The binder covered a largely helical surface of a DinB family protein from Acidobacteriota, where threonines and charged side chains lay alongside an exposed tryptophan and leucines in the adjoining loops. The binder itself was an 87-residue minibinder. Every structure and every shift in binding described here came from computation, with nothing measured.

Target sequence: MNKLIFAFNEQFTRLHARSVALIQAIPGEKLYWQPRQSSGAFPVYSCGEHLLRSAAAVEQTFGGITTNLWDDPFEWTLPETLSTPESVAEYLNEVEATRQRGFTRFQSDEDLMKEFAAPSGKMRLLCALLLETLDRAAHHQGRAFATFILFSDTRLPGI

Starting binder, the first parent: SSQELKRELDEVADELGFIRQALVNRVRREILYGKPSLRAKLEEIEEVQLDWAQETIEDPEERERAKEALRAFFDFAFEKLEEAQAQ

Backbone model:
């Protein structure tokens, strides 16, 4: 059994489920509510902005793996374009579909130990990329949850 | 509409072959939600895709079929972009 592929797949699946649960609980008028203006070194964003940055990290990795689309997709996910919880949820689901298709390319745990040519020209381990992707996506997801509790008492699934 | 455009792009992509779903989704979002200089962005994406097919597909016949499919897909995408901008 391919235990590393299973473990990574489970984590990405759970990450997506948590983001979907959050977006379904956010009122439209709070989607891009910011708790305060950005303070320079550590930006302060809304729930929506954090959810989009979380999903964009996943899309960048799996768009890169599946289709060689390595640029940061957040450049196109502006509040004025993804202005409703429904449109954000649609984006989250599209990203998860791309992530799932990317996983079908892994035949064994040994594939995760292979190197790939990163856009920078340096060789990188695929499993290191997957770990970095989870780290970036979970970082923003956690900040989205932390922002959500500033305006809502709705209980959401834990980690 | 976003759903109608997705259906049209999916149908063309399925007919052509070689077009990955992530690319269909990206092109759809660029057409619907991209910044005003969108045509240049789609041209950049097309160039990246053509170069990638040239560099990674070993079978020359399959490589040329993939490049032809990519060009046809982007021709259709530019048509849809012009329609969206005319509205």
């Amino acid at each position: 059994m391919n235990k590393l592929i299973f473990a990574f797949n489970e984590q990405f699946t759970r990450l997506h489920a948590r983001s979907v649960a959050l977006i379904q609980a956010i009122p439209g008028e709070k989607l891009y509510w910011q708790p305060r203006q950005s303070s320079g070194a550590f930006p302060v964003y809304s729930c929506g902005e954090h959810l989009l940055r979380s999903a964009a990290a996943v899309e960048q990795t799996f768009g890169g793996i599946t289709t060689n689309l390595w640029d940061d997709p957040f450049e196109w996910t502006l509040p004025e374009t993804l202005s409703t919880p429904e449109s954000v949820a649609e984006y989250l689901n599209e990203v998860e579909a791309t992530r799932q298709r990317g996983f079908t390319r892994f035949q064994s745990d040994e594939d995760l130990m292979k190197e790939f040519a990163a856009p920078s020209g340096k060789m990188r381990l695929l499993c290191a990329l997957l770990l970095e992707t989870l780290d970036r996506a979970a970082h923003h997801q956690g900040r989205a949850f932390a922002t959500f509790i500033l305006f809502s008492d709705t209980r959401l699934p834990g980690i | 509409s976003s759903q109608e455009l997705k259906r049209e792009l999916d149908e063309v992509a399925d007919e052509l072959g070689f077009i990955r779903q992530a690319l269909v989704n990206r092109v759809r979002r660029e057409i619907l939600y991209g910044k005003p200089s969108l045509r240049a962005k789609l041209e950049e994406i097309e160039e990246v895709q053509l170069d990638w097919a040239q560099e990674t597909i070993e079978d020359p016949e399959e490589r040329e079929r993939a490049k032809e499919a990519l060009r046809a897909f982007f021709d259709f995408a530019f048509e849809k972009l012009e329609e969206a901008q005319a509205q």

Trial 1 changed binder arginine 20 to glutamate. This loop arginine had hydrogen-bonded to the backbone of target Thr66 and lain near target Arg105. The variant was predicted to bind far better and became the parent. Glu20 rested on target Thr67 and formed salt bridges with target Arg101 and Arg105, so the gain probably came from turning repulsion into attraction.

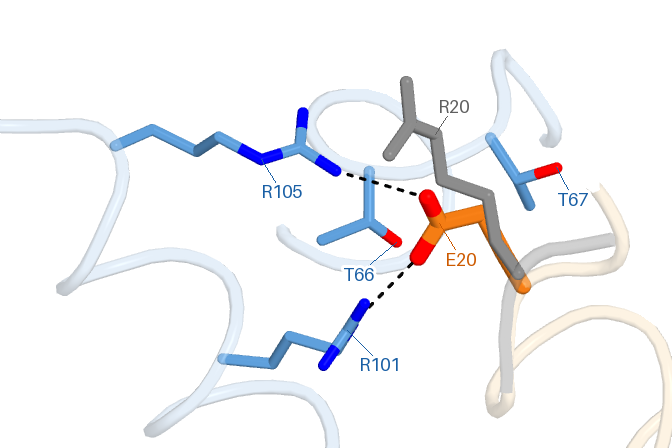
Binder arginine 20 (gray) to glutamate (orange), with target Thr66, Thr67, Arg101 and Arg105 in blue. Throughout, dashed lines are the polar contacts of just the one model drawn; some don't hold up in repeat predictions, and the text doesn't count them.

Trial 2 took binder arginine 26 to valine in helix 2, where the arginine had touched target Leu69 and paired with target Asp71. The replacement was predicted to be neutral and was not kept. Valine held the Leu69 contact without the salt bridge, which was either dispensable or offset by new contacts, such as binder Leu23 against target Leu69.

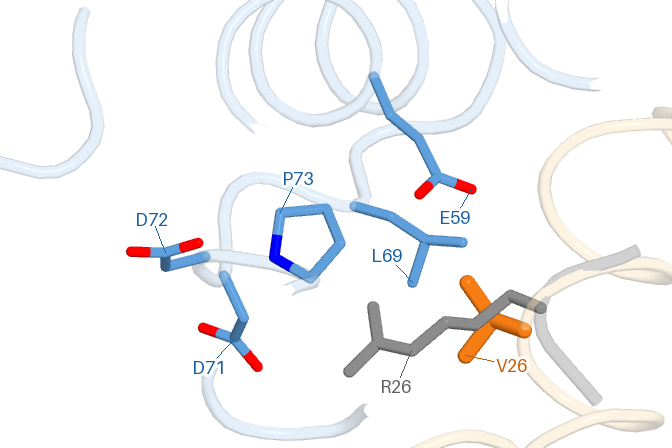
Arginine 26 to valine, beside target Leu69, Asp71 and Pro73.

In trial 3, the replacement was glutamate 20 to threonine, at the binder position paired with target Arg101 and Arg105. It was predicted to be deleterious. Threonine hydrogen-bonded to target Thr67, apparently a poor exchange for the salt bridges.

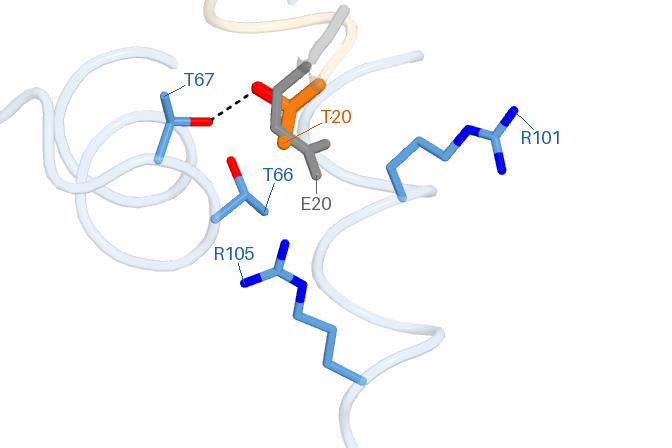
Glutamate 20 to threonine, with target Thr67, Arg101 and Arg105.

Trial 4 changed lysine 35 to glutamate in a binder loop. The lysine had lain against target Trp76 and Leu78, sharing a backbone hydrogen bond with the tryptophan. Predicted binding was about the same, and the parent stayed. Glu35 made no lasting contact, suggesting that the lysine contributed little in this parent.

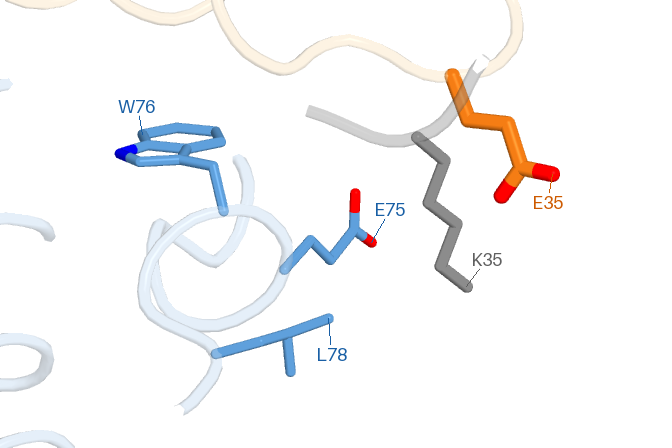
Lysine 35 to glutamate, near target Glu75, Trp76 and Leu78.

Trial 5 converted binder alanine 22 to glutamine, at a helix 2 position touching target Thr98. This variant was predicted to bind worse. Glutamine additionally reached target Gly63 and Thr67, hydrogen-bonding to the latter. The added contacts did not explain the loss, though confining a flexible polar side chain may have carried a cost.

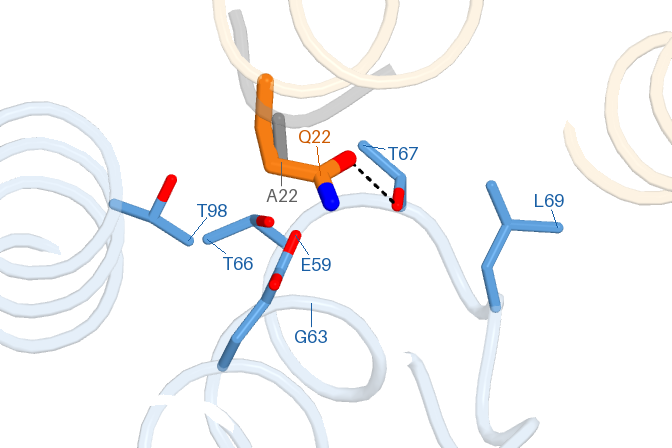
Alanine 22 to glutamine, among target Gly63, Thr67 and Thr98.

Trial 6 changed binder arginine 26 to leucine, again at the position contacting target Leu69 and Asp71. The replacement was predicted to be strongly deleterious. Leucine touched target Leu69 and Trp76 and gave up the salt bridge. Valine had lost that bridge without harm, so leucine's shape was the likelier problem.

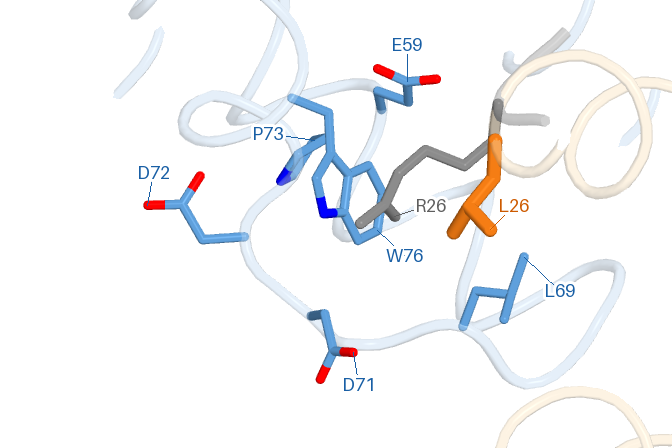
Arginine 26 to leucine, with target Leu69, Asp71 and Trp76.

Trial 7 took binder asparagine 25 to aspartate, where helix 2 met target Glu94. The effect was predicted to be neutral, and asparagine was retained. Aspartate stayed against Glu94 despite their like charges, and binder Glu20 lost its bridge to target Arg101. The contacts left this tolerance unexplained.

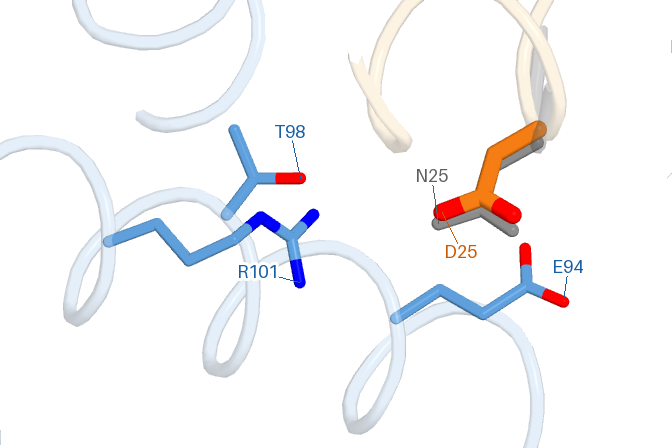
Asparagine 25 to aspartate, facing target Glu94, Thr98 and Arg101.

In trial 8, binder glutamate 20 went to histidine, replacing the partner of target Arg101 and Arg105. The design was predicted to bind far worse. Histidine still touched target Thr67 but paired with neither arginine. Together with the threonine result, this pointed to negative charge as the useful property here.

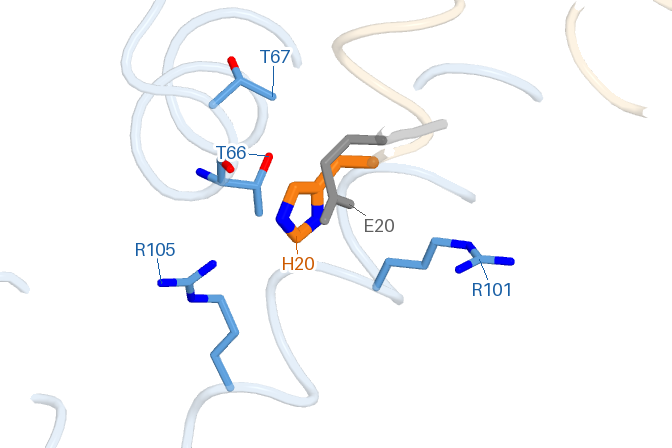
Glutamate 20 to histidine, beside target Thr67, Arg101 and Arg105.

Trial 9 changed binder alanine 22 to histidine, where the methyl group had contacted target Thr98. Predicted to be highly beneficial, the replacement was carried forward. The ring lay against target Glu59, Gly63, Thr67 and Thr98. A flat, fairly rigid side chain probably filled this space better than small alanine or flexible glutamine.

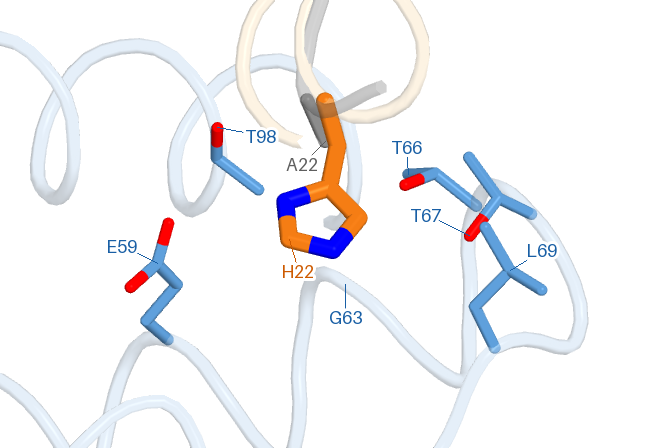
Alanine 22 to histidine, among target Glu59, Gly63, Thr67 and Thr98.

Trial 10 took the new parent's histidine 22 to proline, removing the ring that stretched from target Glu59 to Thr98. Far worse binding was predicted. Proline kept the other contacts but missed Glu59, and binder Glu20 parted from target Arg101. Lacking a backbone amide hydrogen, proline may also have disturbed helix 2.

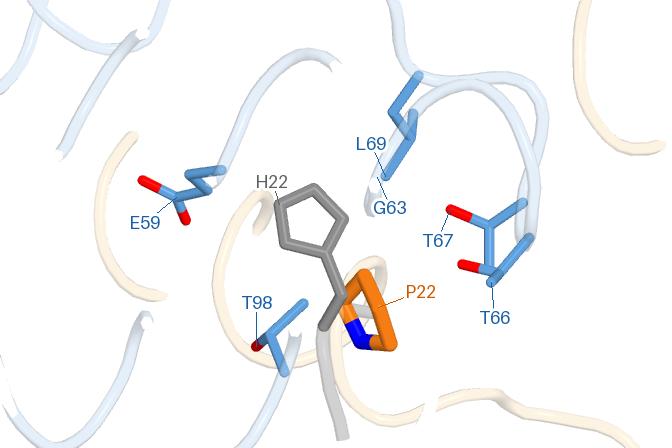
Histidine 22 to proline, with target Glu59, Gly63, Thr67 and Thr98.

Trial 11 changed binder leucine 23 to glutamate in helix 2. The leucine had only grazed target Thr67 and Leu69. The variant was predicted to bind much worse. Glu23 lay against Thr67, while binder Glu30 came near the like-charged target Glu75. A charge was probably costly where leucine may have supported the binder's own packing.

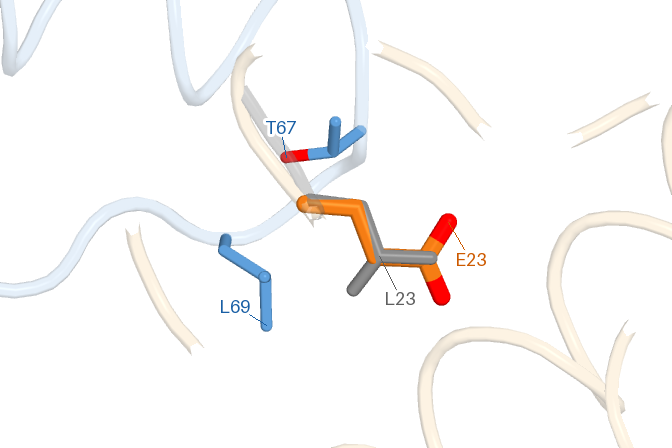
Leucine 23 to glutamate, near target Thr67 and Leu69.

In trial 12, binder isoleucine 45 went to aspartate, at a helix 3 position resting on target Leu69. The replacement was predicted to make little difference and was set aside. Aspartate still touched Leu69, and a salt bridge between binder Lys41 and target Asp71 perhaps made up for the lost hydrophobic surface.

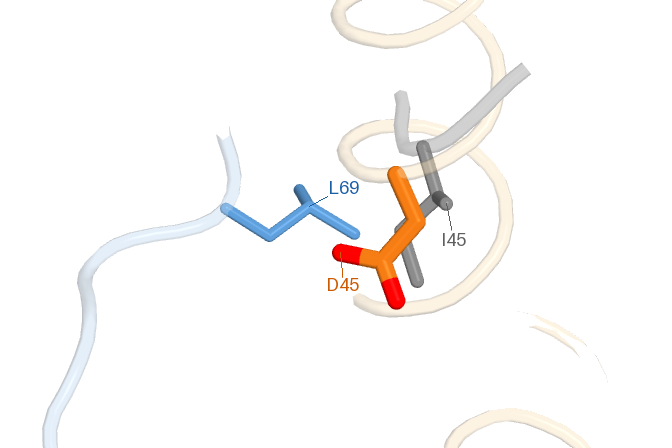
Isoleucine 45 to aspartate, beside target Leu69.

Trial 13 converted binder tryptophan 52 to glutamine in helix 3, where the indole had covered target Thr67 and Asn68. This was predicted to be severely deleterious. Glutamine scarcely reached that stretch of the target, suggesting that the broad aromatic face supplied important packing.

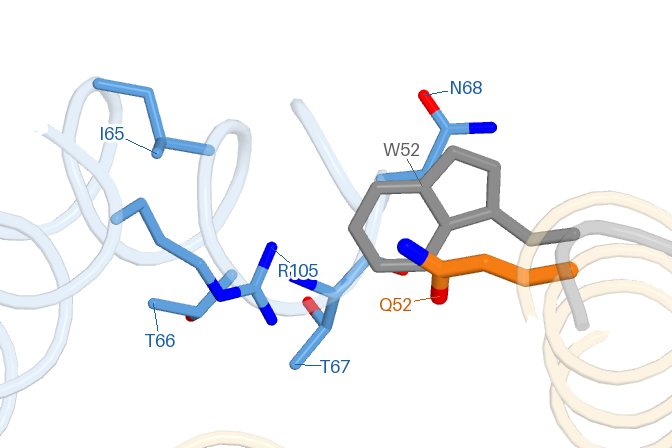
Tryptophan 52 to glutamine, with target Thr66, Thr67 and Asn68.

Trial 14 changed binder glutamate 30 to isoleucine. In the parent, this helix 2 glutamate had no persistent partner on the target. The variant was predicted to bind better and took over as parent. Ile30 met target Trp76, and binder Lys41 paired with target Asp71, although some packing by binder Glu20 and Arg26 was lost. A nonpolar side chain likely suited the indole better than a carboxylate.

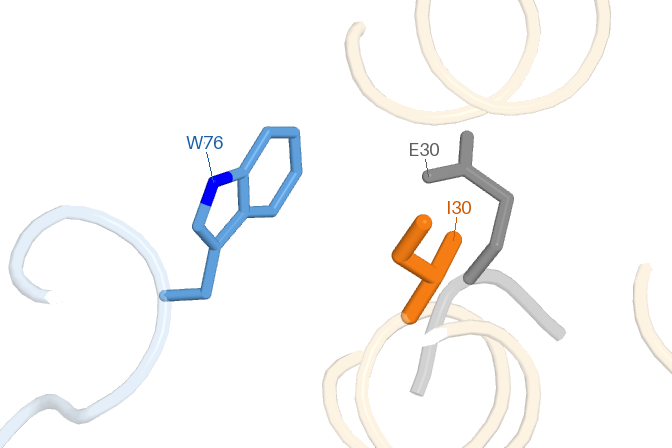
Glutamate 30 to isoleucine, next to target Trp76.

Trial 15 took binder leucine 38 to alanine, where helix 3 touched target Trp76. The replacement was predicted to be beneficial and joined the parent. Alanine preserved the contact, while binder Lys35 now lay on Trp76 and formed a salt bridge with target Glu75. The smaller side chain may have let the neighboring loop settle against the target.

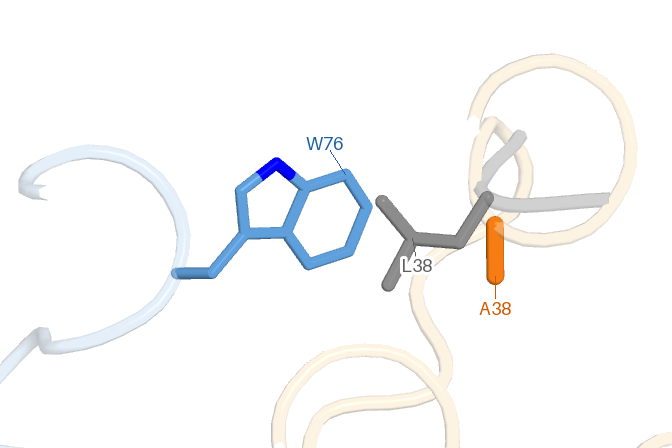
Leucine 38 to alanine, facing target Trp76.

Trial 16 changed binder lysine 35 to serine, at the position now engaging target Glu75 and Trp76. The design was predicted to bind worse. Serine held neither contact, and binder Ile30 and Tyr33 also came away from Trp76. The lysine seemed to matter more than in trial 4, when it had lacked the Glu75 bridge.

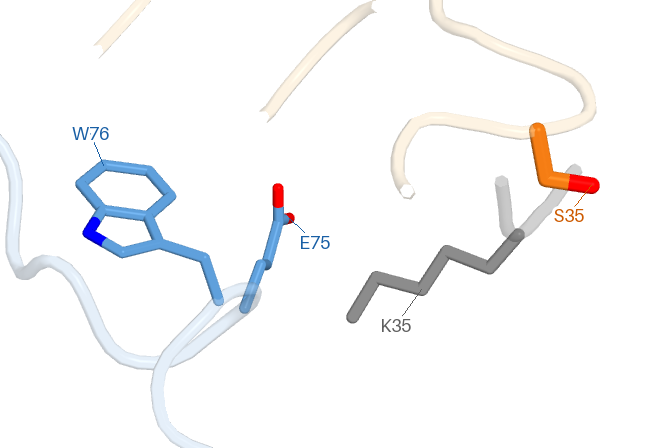
Lysine 35 to serine, near target Glu75 and Trp76.

In trial 17, binder lysine 35 went to arginine, starting from the same contacts with target Glu75 and Trp76. The prediction was neutral, and lysine remained. Arginine lost the salt bridge but stayed on Trp76, suggesting that a long side chain against the ring could suffice.

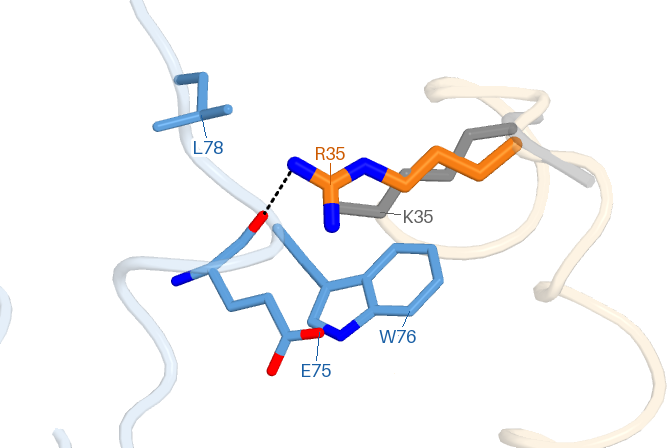
Lysine 35 to arginine, with target Glu75, Trp76 and Leu78.

Trial 18 changed binder isoleucine 30 to tyrosine, where the isoleucine had leaned on target Trp76. The variant was predicted to bind far worse. Tyrosine also touched Trp76, but binder Tyr33 lost target Trp76 and Leu78, and binder Lys35 lost target Glu75. The larger ring probably crowded its neighbors out of place.

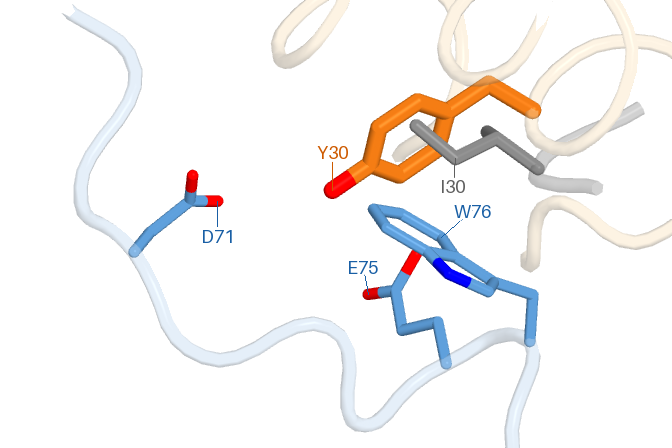
Isoleucine 30 to tyrosine, beside target Asp71, Glu75 and Trp76.

The best design overall was the variant from trial 15, which was predicted to bind far better than the start. It combined glutamate at position 20, histidine at 22, isoleucine at 30 and alanine at 38, and its interface was modelled with confidence.

Final sequence: SSQELKRELDEVADELGFIEQHLVNRVRRIILYGKPSARAKLEEIEEVQLDWAQETIEDPEERERAKEALRAFFDFAFEKLEEAQAQ

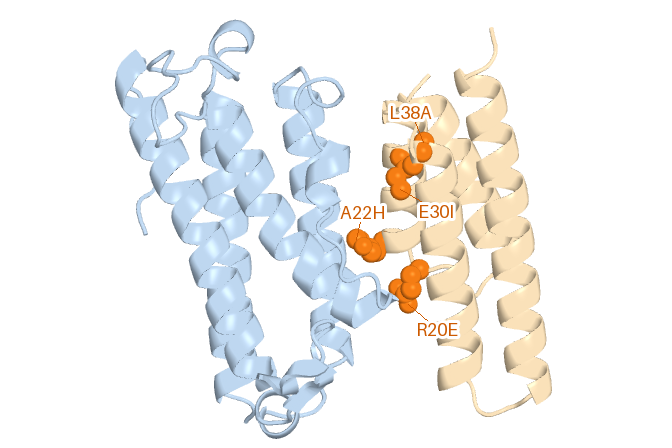
The whole final complex, with the target in pale blue, the binder in pale orange and side chains that differ from the start as orange spheres.

The predictions favored a binder with an acidic side chain at position 20 facing target Arg101 and Arg105, histidine at 22 between target Glu59 and Thr98, and tryptophan at 52 across target Thr66 to Asn68. Around target Trp76, they favored a close fit of isoleucine at 30, small alanine at 38 and a long basic side chain at 35. Binder Arg26 and Lys41 paired with target Asp71, and binder Arg28 and Arg29 with target Glu94, although only position 26 among these was varied, and it tolerated valine. Binder positions 25 and 45 accepted aspartate. The choices to avoid, by these predictions, were a positive or neutral residue at 20, glutamine or proline at 22, glutamate at 23, leucine at 26, bulky tyrosine at 30, short serine at 35 and loss of the aromatic ring at 52.